The binder, an antibody Fv, covered a largely helical surface of a TerB family tellurite resistance protein from Cryomorphaceae. That surface ran from an acidic patch, past small hydrophobic and basic side chains, to another acidic patch beside a loop.

Target sequence, possibly a single domain: MIEIKKAFQKLTEDELNQLLDTPVWMALLAAHVGDGKVSEDERAEAVKLAHLRTFTSQKSLREFYALVDQRFETRFDLLLKRVPKKHEDSVVFIEAQVKRGHALLLKVDPDLAIDMEDSLESFYKHVFNADKSFFQYFALPIFSARLDKHSKYDFDEGGD

Starting design: VH: EVKLEESGAELVRPGASVTLSCAASGYTFTRHEMHWVKQPPVGGLEWIGTLNPRKGRTAYNQNFKGRATLTADKSSSTAYMELRSLTSEDSAVYYCTRYSYRFSSGNPSDVLDYWGQGTSVTVSS VL: DIQMTQSPSSLSASLGGKVTITCQSSQDVAGFLGWYQHKPGKGPRLLIHYGTSLQPDIPSRFSGSGSGRDYSFSISNLEPEDTATYYCLQLLSLPYTFGAGTKLELK

Predicted complex (target, then binder):
Amino acid sequence: MIEIKKAFQKLTEDELNQLLDTPVWMALLAAHVGDGKVSEDERAEAVKLAHLRTFTSQKSLREFYALVDQRFETRFDLLLKRVPKKHEDSVVFIEAQVKRGHALLLKVDPDLAIDMEDSLESFYKHVFNADKSFFQYFALPIFSARLDKHSKYDFDEGGD
Amino acid sequence: EVKLEESGAELVRPGASVTLSCAASGYTFTRHEMHWVKQPPVGGLEWIGTLNPRKGRTAYNQNFKGRATLTADKSSSTAYMELRSLTSEDSAVYYCTRYSYRFSSGNPSDVLDYWGQGTSVTVSS
Amino acid sequence: DIQMTQSPSSLSASLGGKVTITCQSSQDVAGFLGWYQHKPGKGPRLLIHYGTSLQPDIPSRFSGSGSGRDYSFSISNLEPEDTATYYCLQLLSLPYTFGAGTKLELK
């Protein structure tokens, strides 16, 4: 709560919105792997996963996902309208949005940024897997000791 | 100073396997993906694949999937590429290269910013 | 896969002159494009990232421009050391793909 405001203090409002939209872009990317269209089932599963992350994620990430969840469904619908119709163009367009959001982790507190990177990748992988029974067994995370120093996104001074 | 030191030239027979190494120094090895690129004698550069040494995640160009294996040893900061079932079409110089994110005027940028000197592989009967 | 069409395949130019190389992608790469210099016996060297941004240690006579699908790379005030092969590379979508290269020779 207070910690999350501090972790994002280097982001502009537009950058924060891009970061908060990143799980939406990842859901759209996963849905477009096939035919460049989103079924009602895929949409519903993405919205449900985003909501589940508010209480199933590591404690450090629950505030992030709470902000994501507040707007996820509305943003999903709005951002889908911006996607080009051709599948090959849509995939590349969405990939650019995911990369932009992902790179913003360089401006997030390094410890949180590492956890966010791993969580966002997990989000992408799980939204592609439409097995709803998987969520019934999703246990609350236990914070582990860091096994790595800083992510590749800890590059504050070199943005030039 | 970032340095990527690749293993020496290889002369191998068709059907054999070869393992190339890339020893990294001057940066935190686990913070950067390592990518591999092929330069055949004629033609342009071809991306082979990537390895994330922190998690061991890999992705491969379909042209090399099943024949190339990317691994890393964190303790020695060394990346490896094994190529199996070699043919004369595999005769090439192979580069390792470091992947980084950067910002430019508020825009993110992906780069392959440091490259090894290349390892020549010659496949001859 | 994103195809990168690089043109021309070769150039011959005079010292002090200027050359321009173009690269067109089959899809919008959104600025995720770099320009590389490659000399025999060495690994490629990054010159320009994000289509337009010059690497810190690279002289300002190198420049990049463009967006979307259309990118250009220029070298002004050509020096003998600029003899090399130049490549564009898109780093947006896997597999990452290079242009075919442009071999620059100085007269």
């Amino acid at each position: 709560m207070i910690e999350i405001k501090k972790a994002f203090q280097k982001l502009t409002e537009d950058e924060l919105n891009q970061l908060l939209d990143t799980p939406v872009w990842m859901a759209l990317l996963a849905a477009h792997v096939g035919d460049g269209k989103v079924s009602e089932d895929e949409r519903a599963e993405a919205v449900k996963l985003a909501h589940l992350r508010t209480f199933t994620s590591q404690k450090s990430l629950r505030e992030f996902y709470a902000l994501v969840d507040q707007r996820f469904e509305t943003r999903f619908d709005l951002l889908l309208k911006r996607v080009p119709k051709k599948h090959e163009d849509s995939v590349v367009f969405i990939e650019a949005q995911v990369k932009r959001g992902h790179a913003l982790l360089l401006k997030v507190d390094p410890d949180l940024a590492i956890d966010m990177e791993d969580s966002l990748e997990s989000f992408y992988k799980h939204v592609f897997n439409a097995d709803k029974s998987f969520f019934q067994y999703f246990a609350l995370p236990i914070f582990s000791a860091r096994l790595d120093k800083h992510s590749k996104y800890d590059f504050d001074e070199g943005g030039d | 100073e970032v340095k990527l030191e690749e293993s020496g030239a290889e002369l191998v027979r068709p059907g054999a396997s070869v393992t190339l190494s890339c020893a990294a120094s001057g940066y935190t090895f686990t913070r950067h993906e390592m990518h591999w690129v092929k330069q055949p004698p004629v033609g342009g550069l071809e991306w082979i694949g990537t390895l994330n040494p922190r998690k061991g995640r890999t992705a491969y160009n379909q042209n090399f999937k099943g024949r190339a294996t990317l691994t890393a040893d964190k303790s020695s900061s060394t990346a490896y590429m094994e190529l199996r079932s070699l043919t004369s079409e595999d005769s090439a110089v192979y580069y390792c290269t470091r992947y980084s994110y950067r910002f430019s005027s508020g825009n993110p940028s992906d780069v392959l910013d440091y490259w090894g000197q290349g390892t020549s592989v010659t496949v001859s009967s | 896969d994103i195809q990168m069409t690089q043109s021309p395949s070769s150039l011959s130019a005079s010292l002090g002159g200027k050359v321009t190389i173009t690269c067109q992608s089959s899809q919008d790469v959104a600025g995720f494009l770099g320009w590389y210099q490659h000399k025999p016996g060495k690994g490629p060297r990054l010159l320009i990232h994000y289509g337009t941004s010059l690497q810190p240690d690279i002289p300002s006579r190198f420049s990049g421009s463009g967006s979307g699908r259309d990118y250009s790379f220029s070298i002004s005030n050509l020096e003998p050391e600029d003899t090399a092969t130049y490549y564009c590379l898109q780093l947006l979508s896997l597999p990452y793909t290079f242009g075919a290269g442009t071999k620059l020779e100085l007269k």

Binder residues carry H: or L: for the heavy or light chain, and target residues have no prefix. Numbering runs sequentially along each chain. Every structure and binding effect described here was computed, not measured. Each trial was made on the baseline, the best design up to that point.

## Trial 1

Against the baseline, H:R31N + H:R57N + L:F32Y likely lost on binding by a wide margin. No reliable pose emerged. H:R57 in CDR-H2 had formed a salt bridge with E121, which neutral asparagine cannot replace. L:F32 in CDR-L1 had rested on A96 and K99, while H:R31 in CDR-H1 had only grazed the target. The loss could not be assigned to any one change.

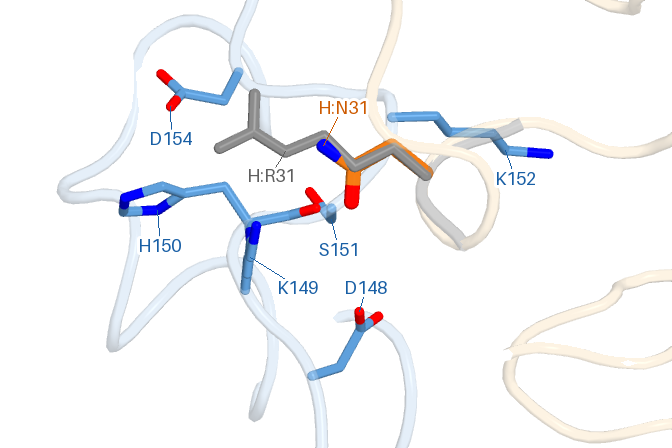
H:R31N is overlaid on the baseline pose near S151, K152 and D154, with the old side chain gray, the new one orange and target residues blue. In every panel, a dashed line is a polar contact in that particular model; the discussion ignores those that don't recur across predictions.

## Trial 2

The L:Q27R variant was predicted to bind much less strongly than the baseline. The CDR-L1 glutamine had hydrogen-bonded to the E88 backbone and lain against E88 and V92. Arginine might seem a natural partner for E88 and D89, but the complex had no dependable pose. Close packing may have mattered more here than opposite charge.

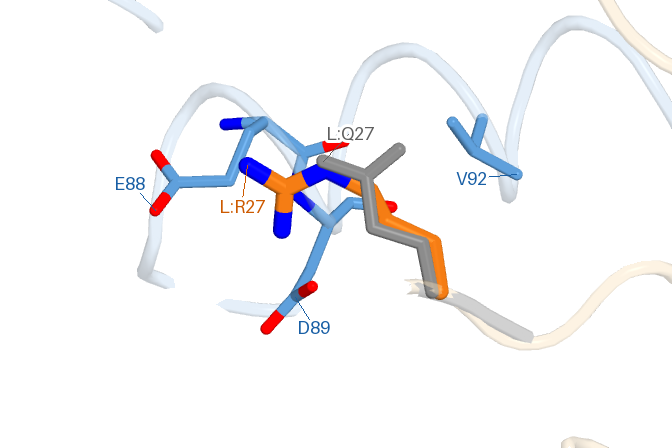
L:Q27R is overlaid on the baseline pose beside E88, D89 and V92.

## Trial 3

Introducing H:K55R + H:R57E + L:Q27L increased the predicted affinity. In CDR-H2, H:R55 kept the lysine's salt bridge to D118 and also reached E121, the former partner of H:R57. H:E57 sat unfavorably close to E121, but paired with K125 and packed against F135. L:L27 gave up the glutamine's hydrogen bond and lay across E88, D89 and V92, while the pose shifted and L:I2 left V92.

The new charge arrangement plausibly suited a helix bearing both acids and a lysine, although no change was tested alone. All three were carried forward.

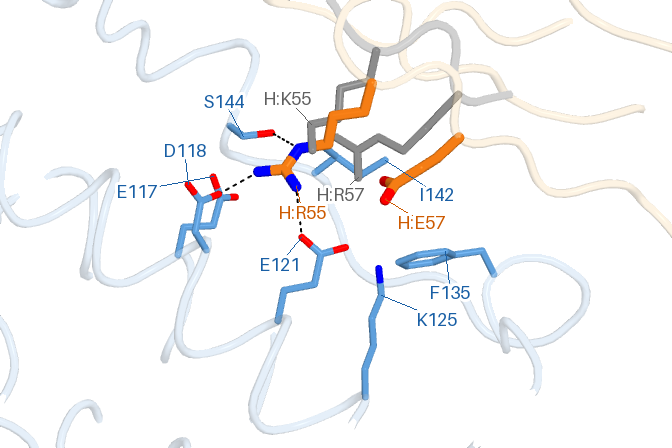
H:K55R + H:R57E are shown with D118, E121, K125 and F135.

## Trial 4

L:A30P was likely a major setback for binding. The alanine's backbone in CDR-L1 had hydrogen-bonded to R100, and the variant could not be placed with confidence. Proline is bulkier and restricts the backbone, so it may have crowded the site or distorted that bond.

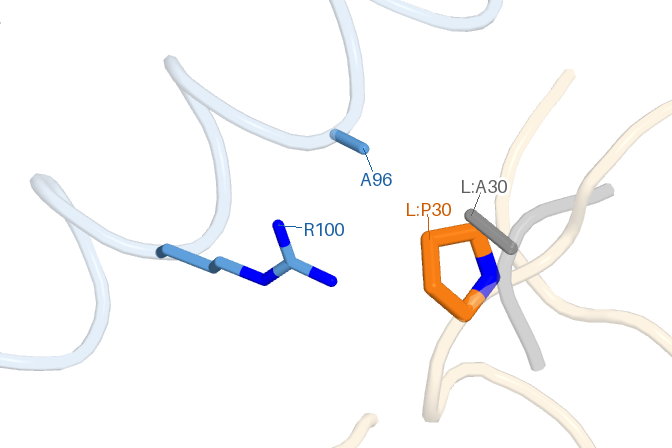
L:A30P is shown beside A96 and R100.

## Trial 5

Against the baseline, L:F32E likely lost heavily on binding. The phenylalanine had covered A96 and K99, and its replacement left no credible pose. Glutamate could in principle pair with K99, but a broad nonpolar face probably suited the alanine and the lysine's hydrocarbon stem better.

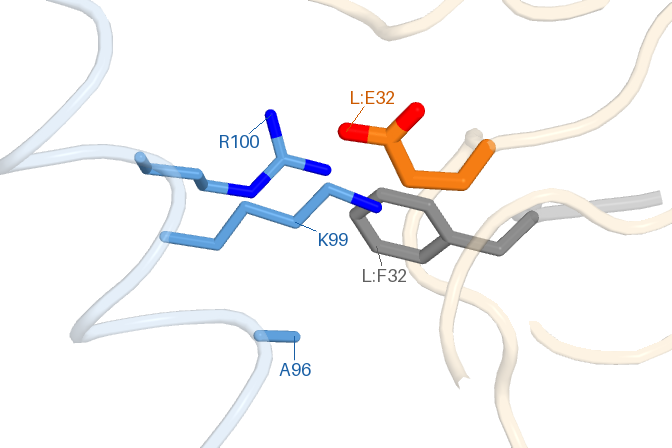
L:F32E is shown with A96, K99 and R100.

## Trial 6

In the prediction, the H:T58I variant bound about as strongly as the baseline. Neither threonine nor isoleucine made a lasting target contact from this CDR-H2 position, so the added hydrophobicity apparently had nothing to act on. The threonine stayed.

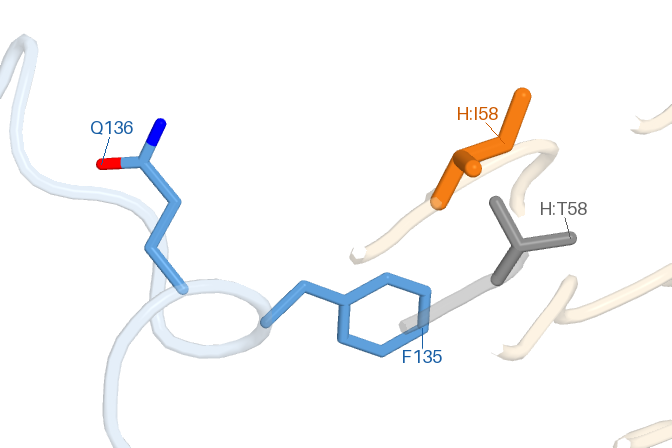
H:T58I is shown with F135 and Q136.

## Trial 7

Introducing H:R31K + H:R102D + L:L27T sharply decreased the predicted affinity. In this baseline, H:R31 had packed against A145 and D154, bonded backbone to backbone with R146, and formed salt bridges with D154 and E157. L:L27 had covered E88, D89 and V92, whereas H:R102 in CDR-H3 had only brushed L106. Shorter side chains may have weakened these contacts, but without a reliable pose the cause remained open.

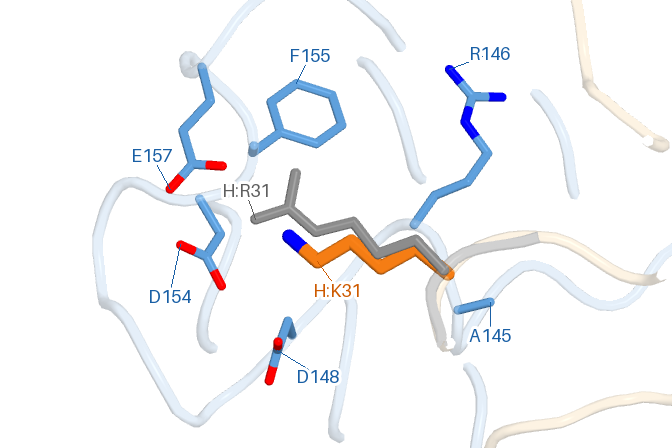
H:R31K is overlaid on the baseline pose near A145, R146, D154 and E157.

## Trial 8

H:D110E was likely an improvement in binding. The CDR-H3 aspartate had formed a salt bridge with K99. Glutamate preserved it and also packed against the lysine, probably thanks to its extra methylene. As the pose adjusted, H:Y101 gained a hydrogen bond to target H102 and packing with H102 and R146, while L:L92 lost its backbone hydrogen bond to K99. The change entered the baseline.

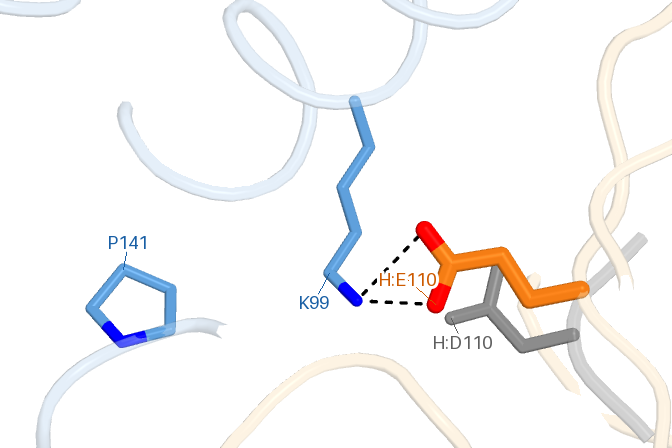
H:D110E is shown with K99 and P141.

## Trial 9

Against the baseline, H:Y27F + H:T28E + L:A30V likely lost badly on binding. The new CDR-H1 residues merely skimmed Y153 and S151, where the old ones had also done little. L:V30 packed against A96 but lacked the alanine's backbone bond to R100. The pose moved, separating H:N52 from I142 and H:F103 from L104, although H:Y101 reached L106 and L:L92 regained its bond to K99. Together with the proline result, this suggested that L:A30 should stay small, though valine was not tested alone.

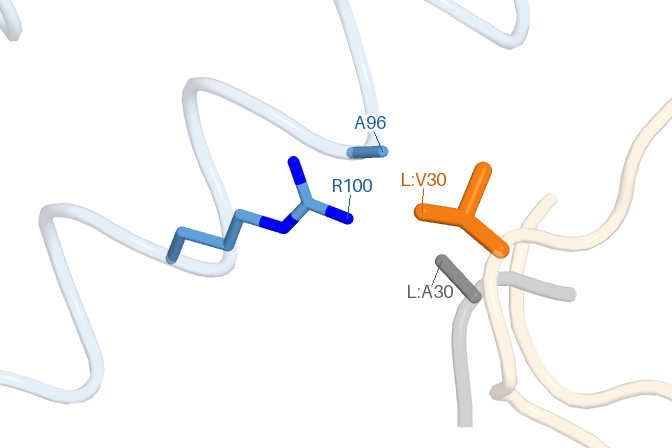
L:A30V is shown beside A96 and R100.

## Trial 10

The H:S104K + L:F32V + L:L94Y variant was predicted to bind far less strongly than the baseline. H:S104 in CDR-H3 had made no steady contact, and L:L94 in CDR-L3 had hardly reached A139. Losing the L:F32 ring over A96 and K99 was the most obvious suspect, but no trustworthy pose emerged and the other changes could have contributed.

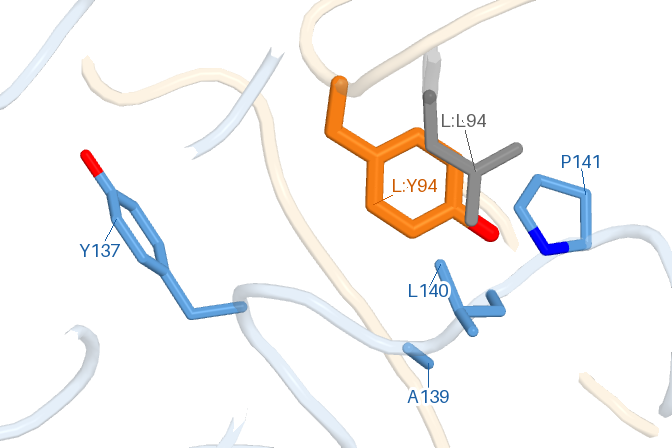
L:L94Y is shown with Y137, A139, L140 and P141.

## Trial 11

Introducing H:T28D + H:R31K + L:L94D decreased the predicted affinity. Neither aspartate held a contact, where H:T28 and L:L94 had lightly touched D148 and A139. H:R31 had by now been resting on I114, and the lysine lay against D148 instead. In the shifted pose, H:E33 and H:N52 left I142 and H:Y101 left R146, though the L:L92 bond to K99 returned. A looser hold on the target loop may have explained the decline.

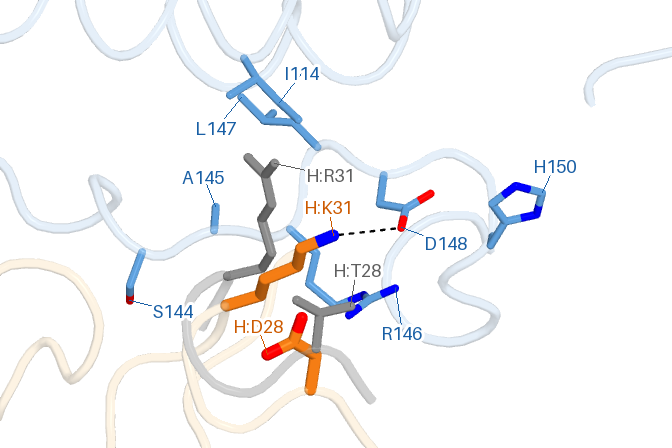
H:R31K + H:T28D are shown with I114, R146 and D148.

## Trial 12

H:T28L was likely a setback for binding. Leucine lost the threonine's faint contact with D148, which alone seemed too little to explain the result. The pose also moved, costing the I142 contacts of H:E33 and H:N52 and the H:E57 salt bridge to K125. H:Y101 reached L106, H:F103 reached F155 and L:L92 bonded to K99 again, evidently without compensating. The threonine may have mattered indirectly, through the shape of CDR-H1.

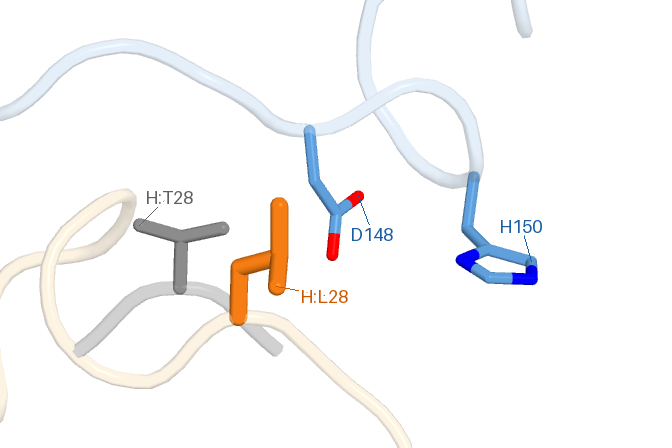
H:T28L is shown near D148 and H150.

## Trial 13

Against the baseline, L:F32M likely lost a great deal on binding. Methionine kept the position over A96 and K99 nonpolar, yet gave no convincing pose. Hydrophobicity alone therefore seemed insufficient, and the flat, rigid shape of phenylalanine probably mattered.

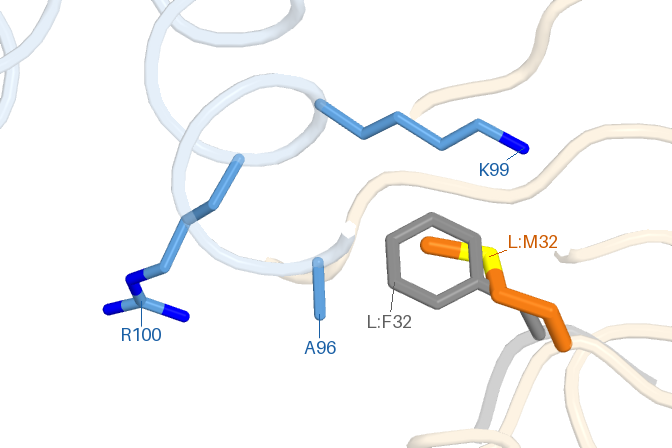
L:F32M is shown with A96, K99 and R100.

## Trial 14

The L:S93N variant was expected to bind much more weakly than the baseline. The CDR-L3 serine had hydrogen-bonded to E95, and the variant's pose was uncertain. Asparagine can also donate a hydrogen bond, but its larger amide may not have fitted the space or geometry of the hydroxyl.

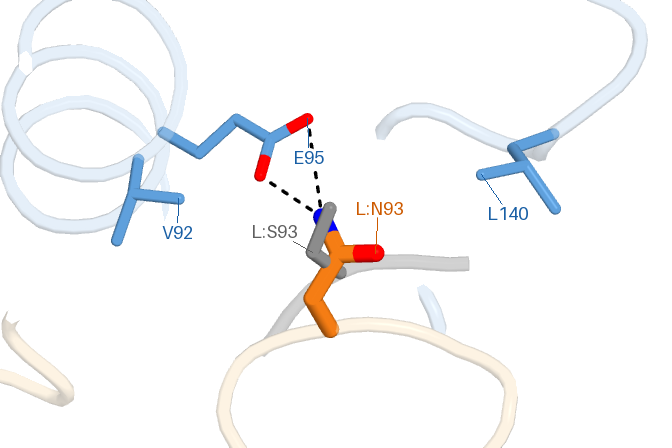
L:S93N is shown with V92, E95 and L140.

## Trial 15

Introducing H:Y99H increased the predicted affinity. The CDR-H3 tyrosine had packed against R146, whereas histidine made no steady target contact. The pose shifted, and H:Y101 traded packing with H102 and R146 for L106, while H:F103 left L104. These contacts did not explain the gain, though a smaller ring may have let the loop settle differently. The change was kept.

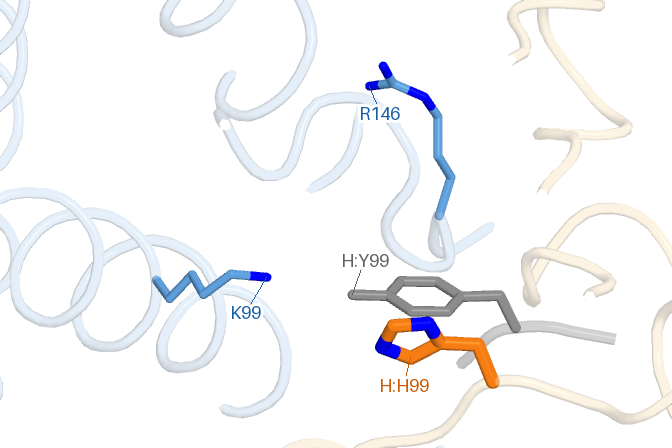
H:Y99H is shown with K99 and R146.

## What the target wants

The best design combined H:K55R + H:R57E + H:Y99H + H:D110E + L:Q27L. It had a confidently modelled interface and was predicted to bind far better than the starting design.

Final design: VH: EVKLEESGAELVRPGASVTLSCAASGYTFTRHEMHWVKQPPVGGLEWIGTLNPRRGETAYNQNFKGRATLTADKSSSTAYMELRSLTSEDSAVYYCTRHSYRFSSGNPSEVLDYWGQGTSVTVSS VL: DIQMTQSPSSLSASLGGKVTITCQSSLDVAGFLGWYQHKPGKGPRLLIHYGTSLQPDIPSRFSGSGSGRDYSFSISNLEPEDTATYYCLQLLSLPYTFGAGTKLELK

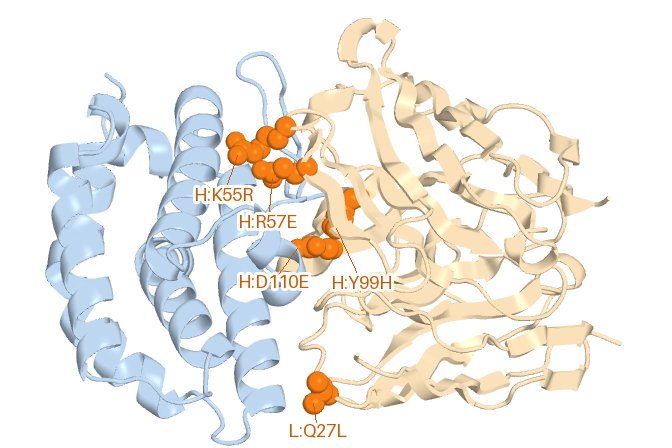
The whole final complex is shown with the target pale blue, the binder pale orange and side chains that differ from the start as orange spheres.

The predictions favored surrounding K99 with complementary chemistry: glutamate at H:110 for charge and packing, phenylalanine at L:32 over K99 and A96, and a hydrogen bond from L:Y96. Nearby, they favored a small L:A30 with its backbone bonded to R100, and serine at L:93 for E95. L:L27 and L:L92 supplied nonpolar cover around V92, and L:R69 paired with D89.

On the heavy chain, H:Y101, H:F103 and H:P108 covered the patch around A103 and L106, while H:R54 and H:R55 met the acidic D118 and E121 region. H:R31 and H:E33 held the loop from F143 to R146. Most of these residues were never varied alone. H:E57 ended against F143, without its K125 salt bridge and still close to E121, so its own value remained uncertain. Histidine was preferred over tyrosine at H:99 despite making no steady contact.

The predictions argued against replacing L:F32, enlarging L:A30 or L:S93, putting arginine at L:27, or disturbing H:T28. Above all, they favored preserving the close fit along the helix from V92 to R100 over adding a charge merely because an opposite one lay nearby.